Editing a minibinder against an ABC transporter family protein

The target is an ABC transporter family protein.

Target sequence: MIELDAVHRRYEMNGQAVNALAGVDLKIAAGEFVAITGASGSGKSSLLNILGCLDRPTRGRYLIEGRDVAALDDEAASDIRNRRIGFVFQSFHLLPRLSVMENVLLPLRFNREPPPGSVERARELLARVGLGERSEHRPSELSGGQQQRAAIARALLLRPALLLADEPTGNLDSKSAADVLDLIEEVHDGGQTVVLVTHDRDLAARAPREVRLHDGKVDHDSAA

Starting binder sequence: GDRMKDALDLAAELDNKEMNKIQDMYLMAQKRLAETDSMELDMEDLDKVAEEIEKLVEEKRAQ

In silico complex, binder last:
Amino acid sequence: MIELDAVHRRYEMNGQAVNALAGVDLKIAAGEFVAITGASGSGKSSLLNILGCLDRPTRGRYLIEGRDVAALDDEAASDIRNRRIGFVFQSFHLLPRLSVMENVLLPLRFNREPPPGSVERARELLARVGLGERSEHRPSELSGGQQQRAAIARALLLRPALLLADEPTGNLDSKSAADVLDLIEEVHDGGQTVVLVTHDRDLAARAPREVRLHDGKVDHDSAA
Amino acid sequence: GDRMKDALDLAAELDNKEMNKIQDMYLMAQKRLAETDSMELDMEDLDKVAEEIEKLVEEKRAQ
């Protein structure tokens, strides 16, 4: 469960205040798949940063799993960000000298007490994304679509509360993009909460719910 | 050979707070590169992450 209550975000740029978010109210239930859209300057990037715990509201509340992230200290917010949120970016960002499996396992390298069975889960995830026979390959041996599928497997390893995808097909040809979106839909069908941030209307149409931003506010919510 | 790979092996000595700091640096590098349409991780960003791991391990060993 994700809840934004009157969320504001104000920046200072060149001595001038910018209100990137100007009062966002939004509730996303566990297991929803929501596309967040908007033009350049709409607040879409600022909202992504808030949802990902990469930035804090200047005002308002942000609850994830019942905890108000705006009220947490930096250490607690970092823990949520790194344990409860899976990120998928436009660029795949696999470490080029690690195998595909080593890349998927990377979240375990940064966890002193990883869940039991995490290596077995990594193998299952690679099979689910169609890379079961490529686990020992290096990223340079994969297509862009395959690299993105590996990045998705990595993002799912710790069973996150939220999969946050930012333009996840922006560097892919149309066939590979459709395949990655099919995978994201399958992940959502399995119960994963997914938030897709995109300017592409065709990608947004894949989500059952669209939330459109304009001038730092929700302009349209297809579930309202 | 690989500074980042060697640093990742050293990271096993870190606690969760220190590991979260490293993960935050890596995540911010990923986000920055995505915003610039770069297809590859910047070697400067990877070196900064590796250096931070090395620094934190040295500090922990000195305690």
């Amino acid at each position: 469960m994700i809840e934004l209550d009157a969320v504001h975000r104000r920046y200072e740029m060149n001595g001038q205040a910018v209100n990137a978010l100007a009062g966002v109210d939004l509730k996303i239930a566990a297991g929803e798949f929501v596309a967040i859209t908007g033009a350049s300057g709409s607040g879409k990037s600022s909202l992504l940063n808030i949802l990902g715990c990469l930035d804090r509201p200047t005002r308002g509340r942000y609850l994830i799993e019942g905890r108000d992230v705006a009220a947490l200290d930096d250490e607690a917010a970092s823990d949520i960000r790194n344990r409860r949120i899976g990120f998928v970016f436009q660029s795949f960002h696999l470490l080029p000298r690690l195998s595909v499996m080593e890349n998927v396992l990377l979240p375990l390298r940064f966890n002193r007490e990883p869940p039991p069975g995490s290596v077995e889960r990594a193998r299952e995830l690679l099979a689910r994304v169609g890379l079961g026979e490529r686990s020992e390959h290096r990223p340079s041996e994969l297509s862009g679509g395959q690299q993105q599928r590996a990045a998705i497997a990595r993002a799912l390893l710790l069973r996150p509360a939220l999969l946050l995808a930012d333009e996840p097909t922006g560097n892919l040809d149309s066939k590979s993009a459709a395949d990655v979106l099919d995978l994201i839909e399958e992940v959502h069908d399995g119960g994963q909460t997914v938030v897709l941030v995109t300017h592409d209307r065709d990608l947004a149409a894949r989500a059952p719910r669209e939330v459109r931003l304009h001038d730092g506010k929700v302009d349209h919510d297809s579930a309202a | 050979g690989d500074r980042m790979k060697d640093a990742l092996d050293l990271a096993a000595e870190l606690d969760n707070k220190e590991m979260n700091k490293i993960q935050d640096m890596y995540l911010m590098a990923q986000k920055r590169l995505a915003e610039t349409d770069s297809m590859e991780l910047d070697m400067e960003d990877l070196d900064k992450v590796a250096e931070e791991i090395e620094k934190l391990v040295e500090e922990k060993r000195a305690q």

Every structure and binding effect described here is predicted by computation, not measured.

The starting binder is the first template, the best design so far on which edits are made. D15E lengthens its loop residue Asp15, which only grazes target Arg112. Predicted binding is much weaker, and the complex cannot be modelled reliably. So slight a contact does not explain the loss, though the loop's shape may be sensitive to this residue.

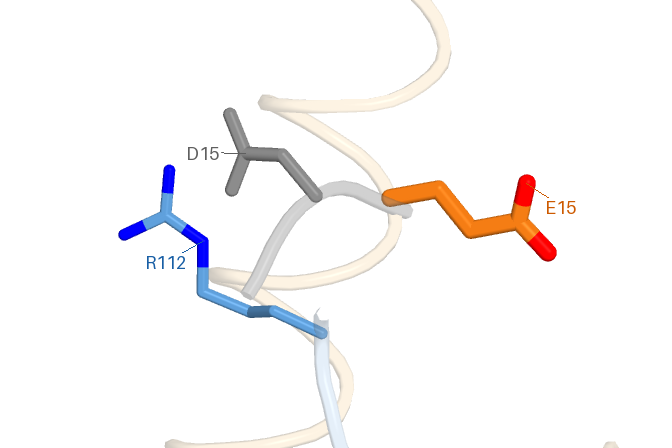
D15E near target Arg112, with the old side chain gray, the new one orange and the target blue. The close-ups each come from a single predicted structure, whose polar contacts are dashed; a bond that most other predictions lack is treated as absent in the text.

L8E/N16H changes Leu8, which rests on target Leu106 and Phe110 from helix 1, and Asn16, which hydrogen-bonds to the target Arg112 backbone from helix 2. The predicted loss is large, leaving no dependable placement. Burying a charge against hydrophobic residues is a likely cause, but His16 may contribute.

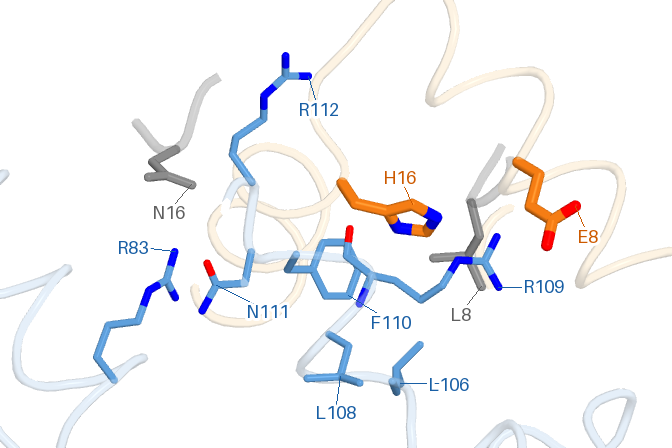
L8E/N16H laid onto the template's pose, near target Leu106, Phe110 and Arg112.

Q30F replaces Gln30, which lies against target Phe89 and His93 in helix 2. This design is expected to be a weaker binder. The ring keeps both contacts, but binder Tyr26 loses its hydrogen bond to the target His93 backbone, suggesting that Phe30 disturbs the tyrosine one turn away.

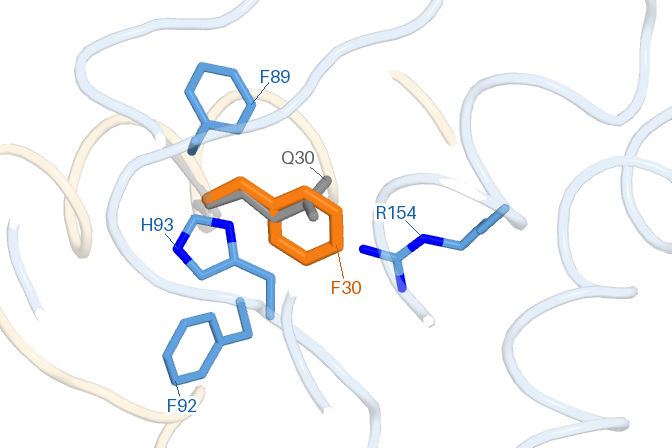
Q30F beside target Phe89, His93 and Arg154.

In L14I/L27Q, loop residue Leu14 starts with a backbone hydrogen bond to target Arg112, while Leu27 of helix 2 sits among target Leu54, Arg81, Phe87 and Phe89. The modelled interaction gets much weaker, and its geometry becomes uncertain. A polar amide probably suits that largely hydrophobic patch poorly, although a branched isoleucine could also strain the loop.

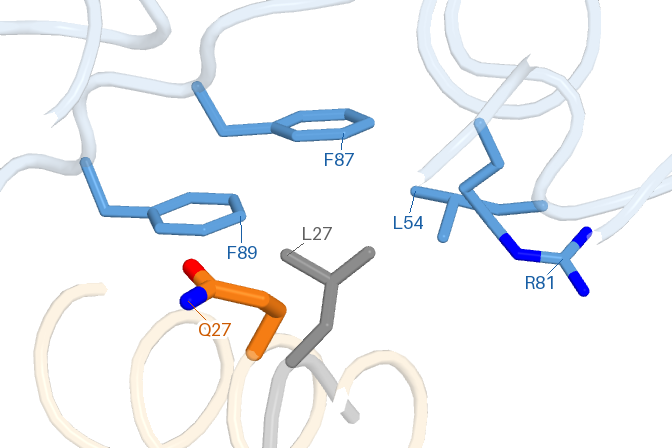
L27Q laid onto the template's pose, among target Leu54, Arg81, Phe87 and Phe89.

D15S/L33F alters Asp15, at the fringe of target Arg112, and Leu33, which touches target His93 from helix 2. The result is a poorer predicted binder. Ser15 stays peripheral, while Phe33 leaves His93 and makes a backbone hydrogen bond to target Ser91. Binder Met39 and Leu41 also lose contacts, so the ring may disrupt nearby packing, though either edit could be responsible.

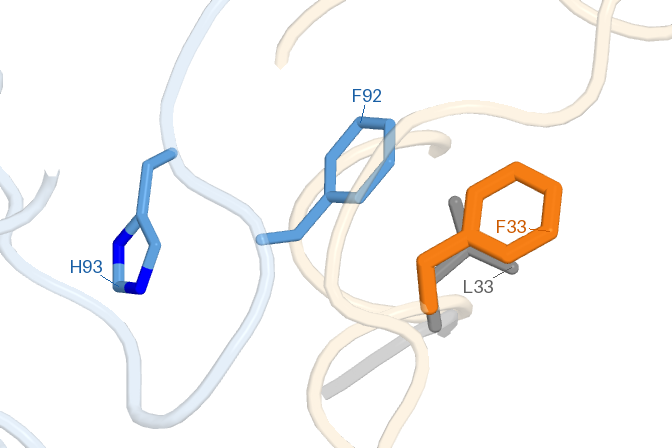
L33F beside target Phe92 and His93.

Q23W/A34G makes two changes in helix 2. Gln23 contacts target Asn82 and Phe110, hydrogen-bonding to the latter's backbone, and Ala34 touches target Phe89. Predicted binding is weaker. Trp23 adds contact with target Leu106 and Pro107 but gives up the hydrogen bond, and Gly34 loses Phe89. Glycine may also loosen the helix, but this pair cannot separate the effects.

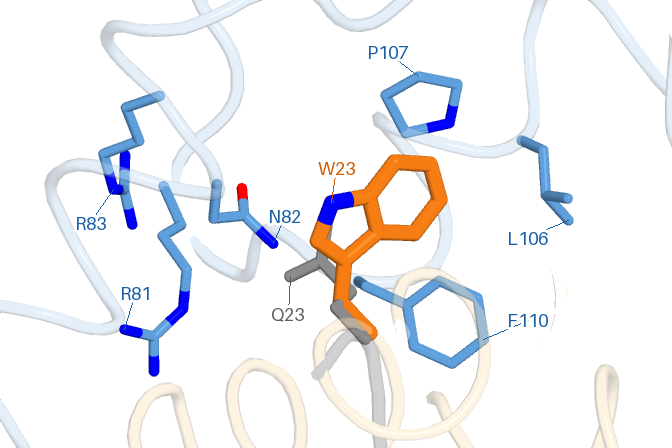
Q23W among target Asn82, Leu106, Pro107 and Phe110.

K31R keeps the charge of Lys31 in helix 2, which hydrogen-bonds to target Asn49 and lies along target Leu54 and Phe89. A predicted loss follows. Arginine retains the first two partners but not Phe89, and binder Asp37 loses its bond to target Gln90. Shape seems to matter here as well as charge.

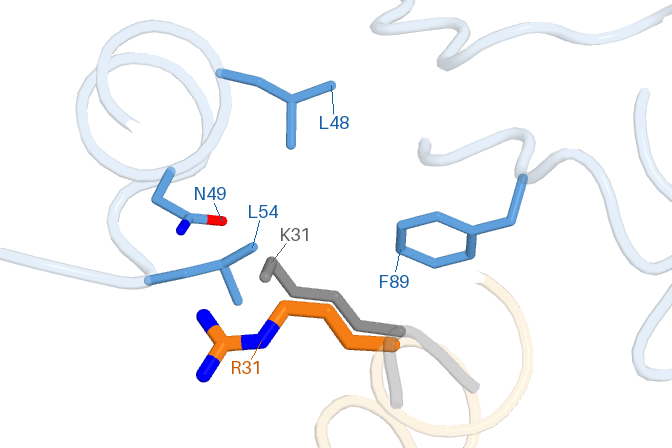
K31R near target Asn49, Leu54 and Phe89.

M19D replaces Met19, which nestles against target Phe110, Asn111 and Arg112 early in helix 2. The design is a far poorer predicted binder, with no trustworthy model of the complex. A short, charged aspartate probably cannot cover the aromatic ring as methionine does.

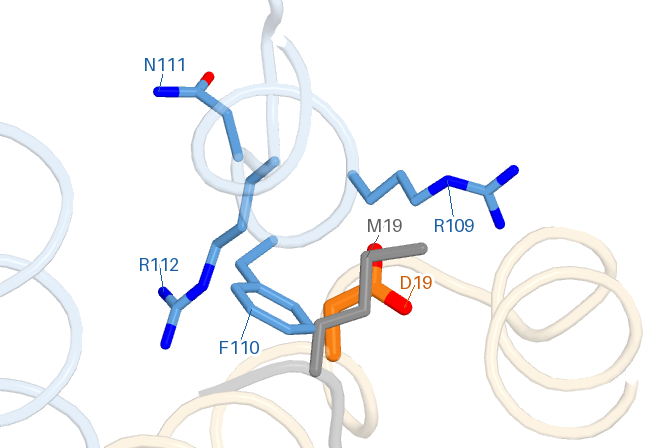
M19D beside target Phe110, Asn111 and Arg112.

N16Q/Y26F edits Asn16, bonded to the target Arg112 backbone, and Tyr26, which touches target Leu95 and Leu106 and hydrogen-bonds to target Arg154 and the His93 backbone. Predicted binding is stronger, and this design becomes the template. Gln16 bonds to the backbones of both target Phe110 and Arg112 and touches target Arg83. Phe26 gives up the tyrosine's hydrogen bonds and rests on target Leu95 and Phe110. Longer reach, a more hydrophobic ring, or both may account for the gain.

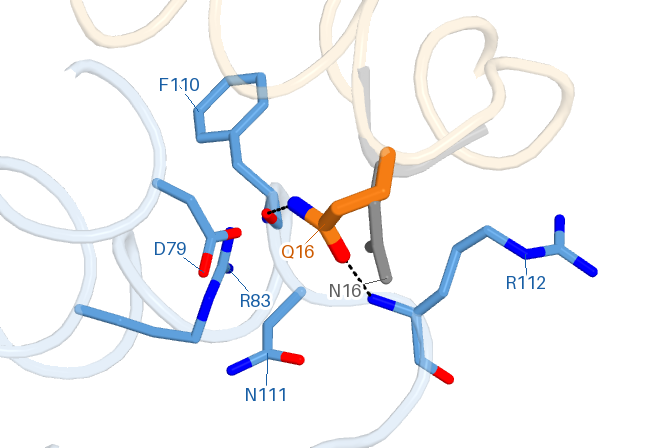
N16Q near target Arg83, Phe110 and Arg112.

D42Y changes Asp42 in helix 3, which has no lasting contact with the target. The modelled interaction gets stronger, so Tyr42 joins the template. It lies against target His93 and hydrogen-bonds to its backbone, while binder Met43 meets target Pro96 and binder Ala11 meets target Phe110. The tyrosine appears to extend the interface from a previously idle position.

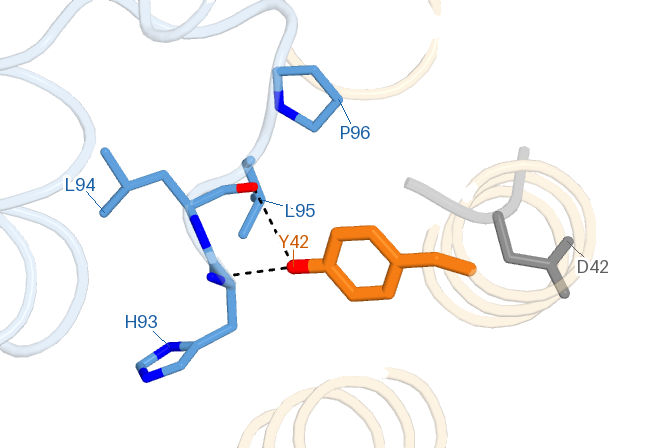
D42Y alongside target His93, Leu94, Leu95 and Pro96.

M19W enlarges Met19, which in this template contacts target Phe110 and Arg112. There is a large predicted loss. Tryptophan keeps both partners, but binder Ala11 and Ile22 come away from Phe110, and binder Tyr42 no longer lies against target His93. The bulky ring probably holds its neighbours off the surface.

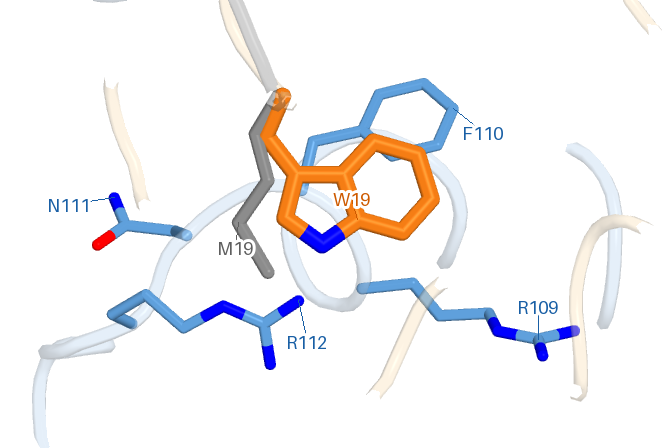
M19W beside target Phe110 and Arg112.

D24F/L33S replaces two residues of helix 2. Asp24 forms a salt bridge with target Arg81 and hydrogen bonds with target Ser78 and Asn82, and Leu33 touches target Ser91 and His93. Predicted binding is about the same, and the template stays. Phe24 leans on target Leu54 and Arg81, while Ser33 scarcely reaches its partners. New packing may offset the lost contacts.

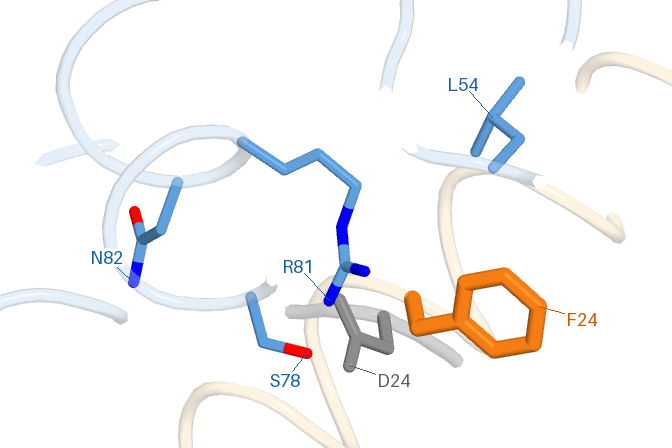
D24F among target Leu54, Ser78, Arg81 and Asn82.

L8W/Q30L changes Leu8, now seated on target Leu98, Leu106 and Phe110, and Gln30, against target Phe89 and His93. This is expected to be a much weaker binder. Leu30 keeps the same partners, but Trp8 loses Leu98, and the salt bridge from binder Asp9 to target Arg109 breaks. Tryptophan may displace helix 1, though its effect is not isolated.

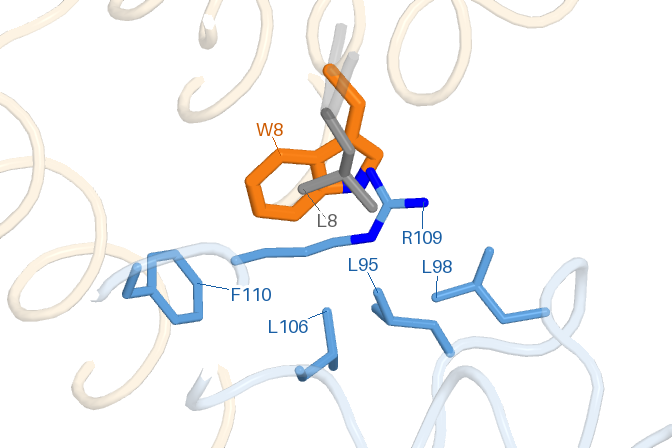
L8W among target Leu98, Leu106, Arg109 and Phe110.

L27Y/I53M alters Leu27, surrounded by target Leu54, Arg81, Phe87 and Phe89, and Ile53 of helix 3, which just brushes target Phe110. The modelled interaction gets much weaker. Tyr27 trades Leu54 and Phe89 for target Asn82, and Met53 makes no stable contact. As with glutamine, a polar group may be unwelcome at position 27, although both designs carry a second edit.

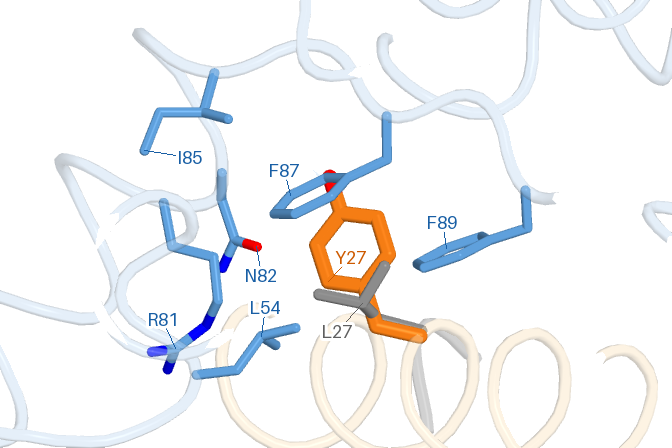
L27Y near target Leu54, Asn82, Phe87 and Phe89.

A34L extends Ala34, whose methyl group touches target Phe89. Predicted binding is far weaker. Leucine meets target Gln90 instead, and binder Lys31 also loses Phe89, which suggests too little room for a side chain this long.

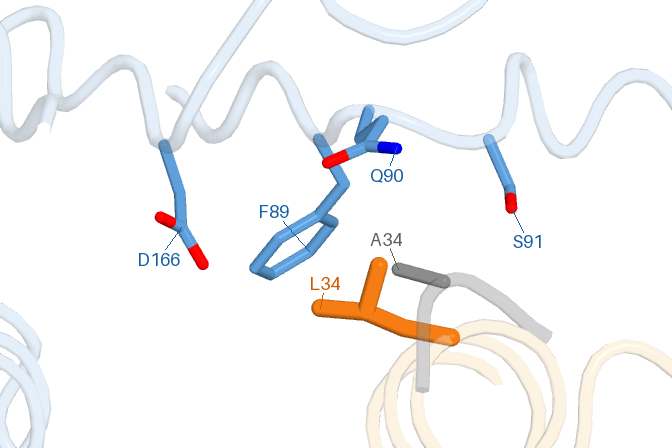
A34L beside target Phe89, Gln90 and Ser91.

Q23S/A34T replaces Gln23, which now touches target Asn82 and Phe110 and bonds to target Arg83, and Ala34, against target Phe89. The modelled interaction is essentially unchanged, so neither edit is kept. Ser23 still touches Asn82 and Phe110 and bonds to the former, while Thr34 bonds to the target Ser91 backbone. These small polar residues seem to replace roughly what they remove.

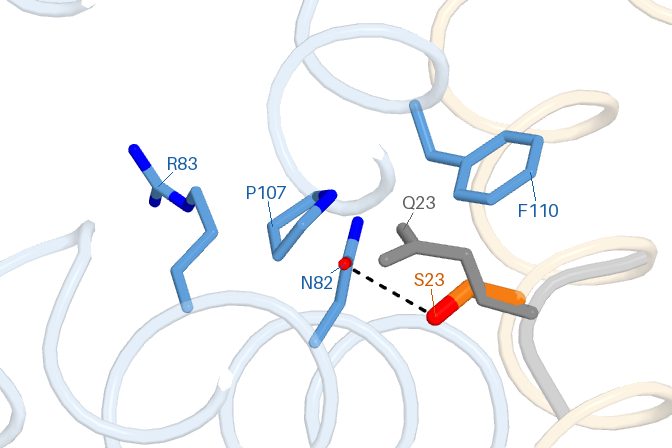
Q23S near target Asn82, Arg83 and Phe110.

Q23W/Q30F changes the same Gln23 together with Gln30, which contacts target Phe89 and His93. The pair gives a predicted gain and is carried forward. Trp23 spans target Asn82, Leu106 and Pro107, and Phe30 adds target Leu95 and Arg154 to its partners. Both edits appeared in poorer predicted binders earlier, so context matters. Plausibly, Phe30 fits better beside binder Phe26 than beside tyrosine, and Trp23 is no longer burdened by Gly34.

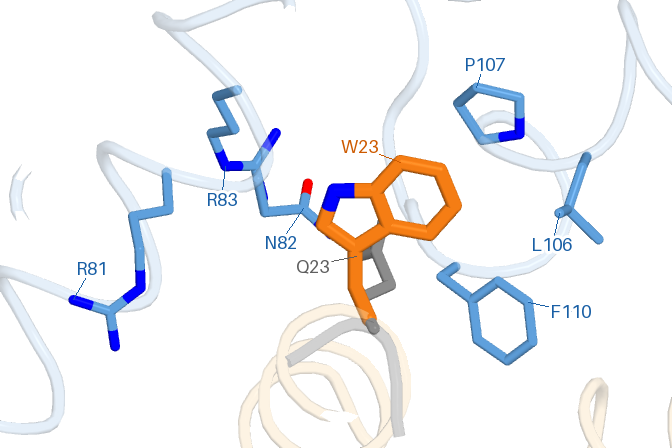
Q23W with target Asn82, Leu106, Pro107 and Phe110.

K5Y/L46W edits Lys5 in helix 1, which touches target Leu98 and forms a salt bridge with target Glu102, and Leu46 in helix 3, which touches target Leu95. The design is a much poorer predicted binder. Both rings contact Leu95, and Tyr5 bonds to the target Arg97 backbone, but the Glu102 bridge is gone and binder Leu8 loses target Leu98 and Leu106. Added bulk may pry apart existing packing.

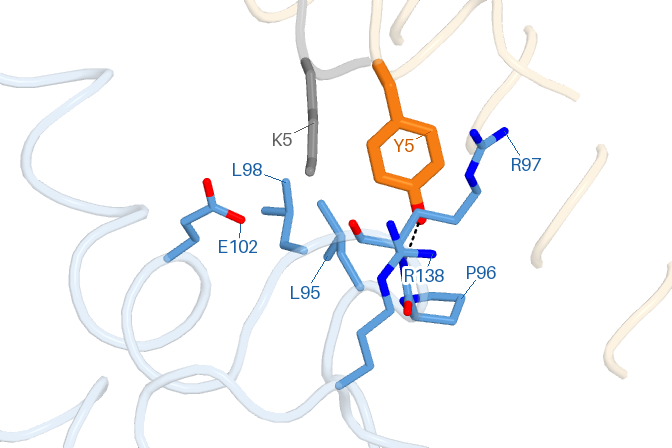
K5Y among target Leu95, Arg97, Leu98 and Glu102.

The best design overall carries N16Q/Q23W/Y26F/Q30F/D42Y and is expected to be a much stronger binder than the start.

Final binder sequence: GDRMKDALDLAAELDQKEMNKIWDMFLMAFKRLAETDSMELYMEDLDKVAEEIEKLVEEKRAQ

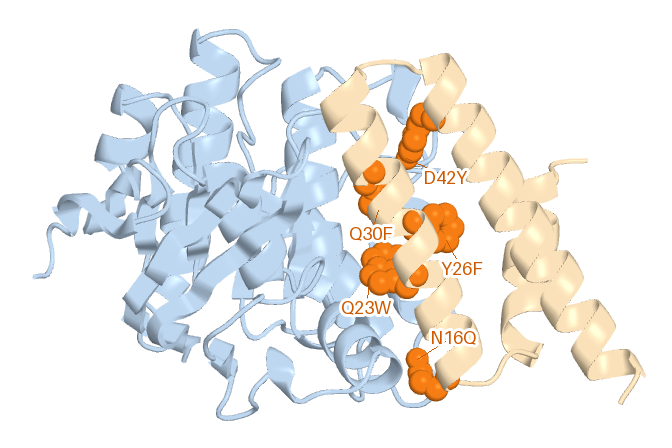
The final complex, with the target pale blue, the binder pale orange and side chains that differ from the start as orange spheres.

Against this target, the predictions favor a hydrophobic face on helix 2, supported by the other two helices. Binder Trp23, Phe26 and Phe30 together cover target Phe89, His93, Leu95, Leu106, Pro107 and Phe110, while binder Tyr42 supplies both a ring and a hydrogen bond at target His93. Medium-sized hydrophobic side chains are favored at binder positions 8, 19 and 27. Polar contacts border this core: binder Gln16 bonds to the target backbone, and binder Lys5, Asp9 and Asp24 pair with target Glu102, Arg109 and Arg81, although Asp24 appears replaceable.

The predictions also favor keeping binder Asp15, Lys31 and a small residue such as alanine at position 34. They disfavor a negative charge or a bulky ring at position 19 and, on the less direct evidence of paired edits, polar or oversized residues at 8 and 27 and large rings at 5 and 46. Aromatic residues seem to help where they reach new target surface and suit the binder side chains around them.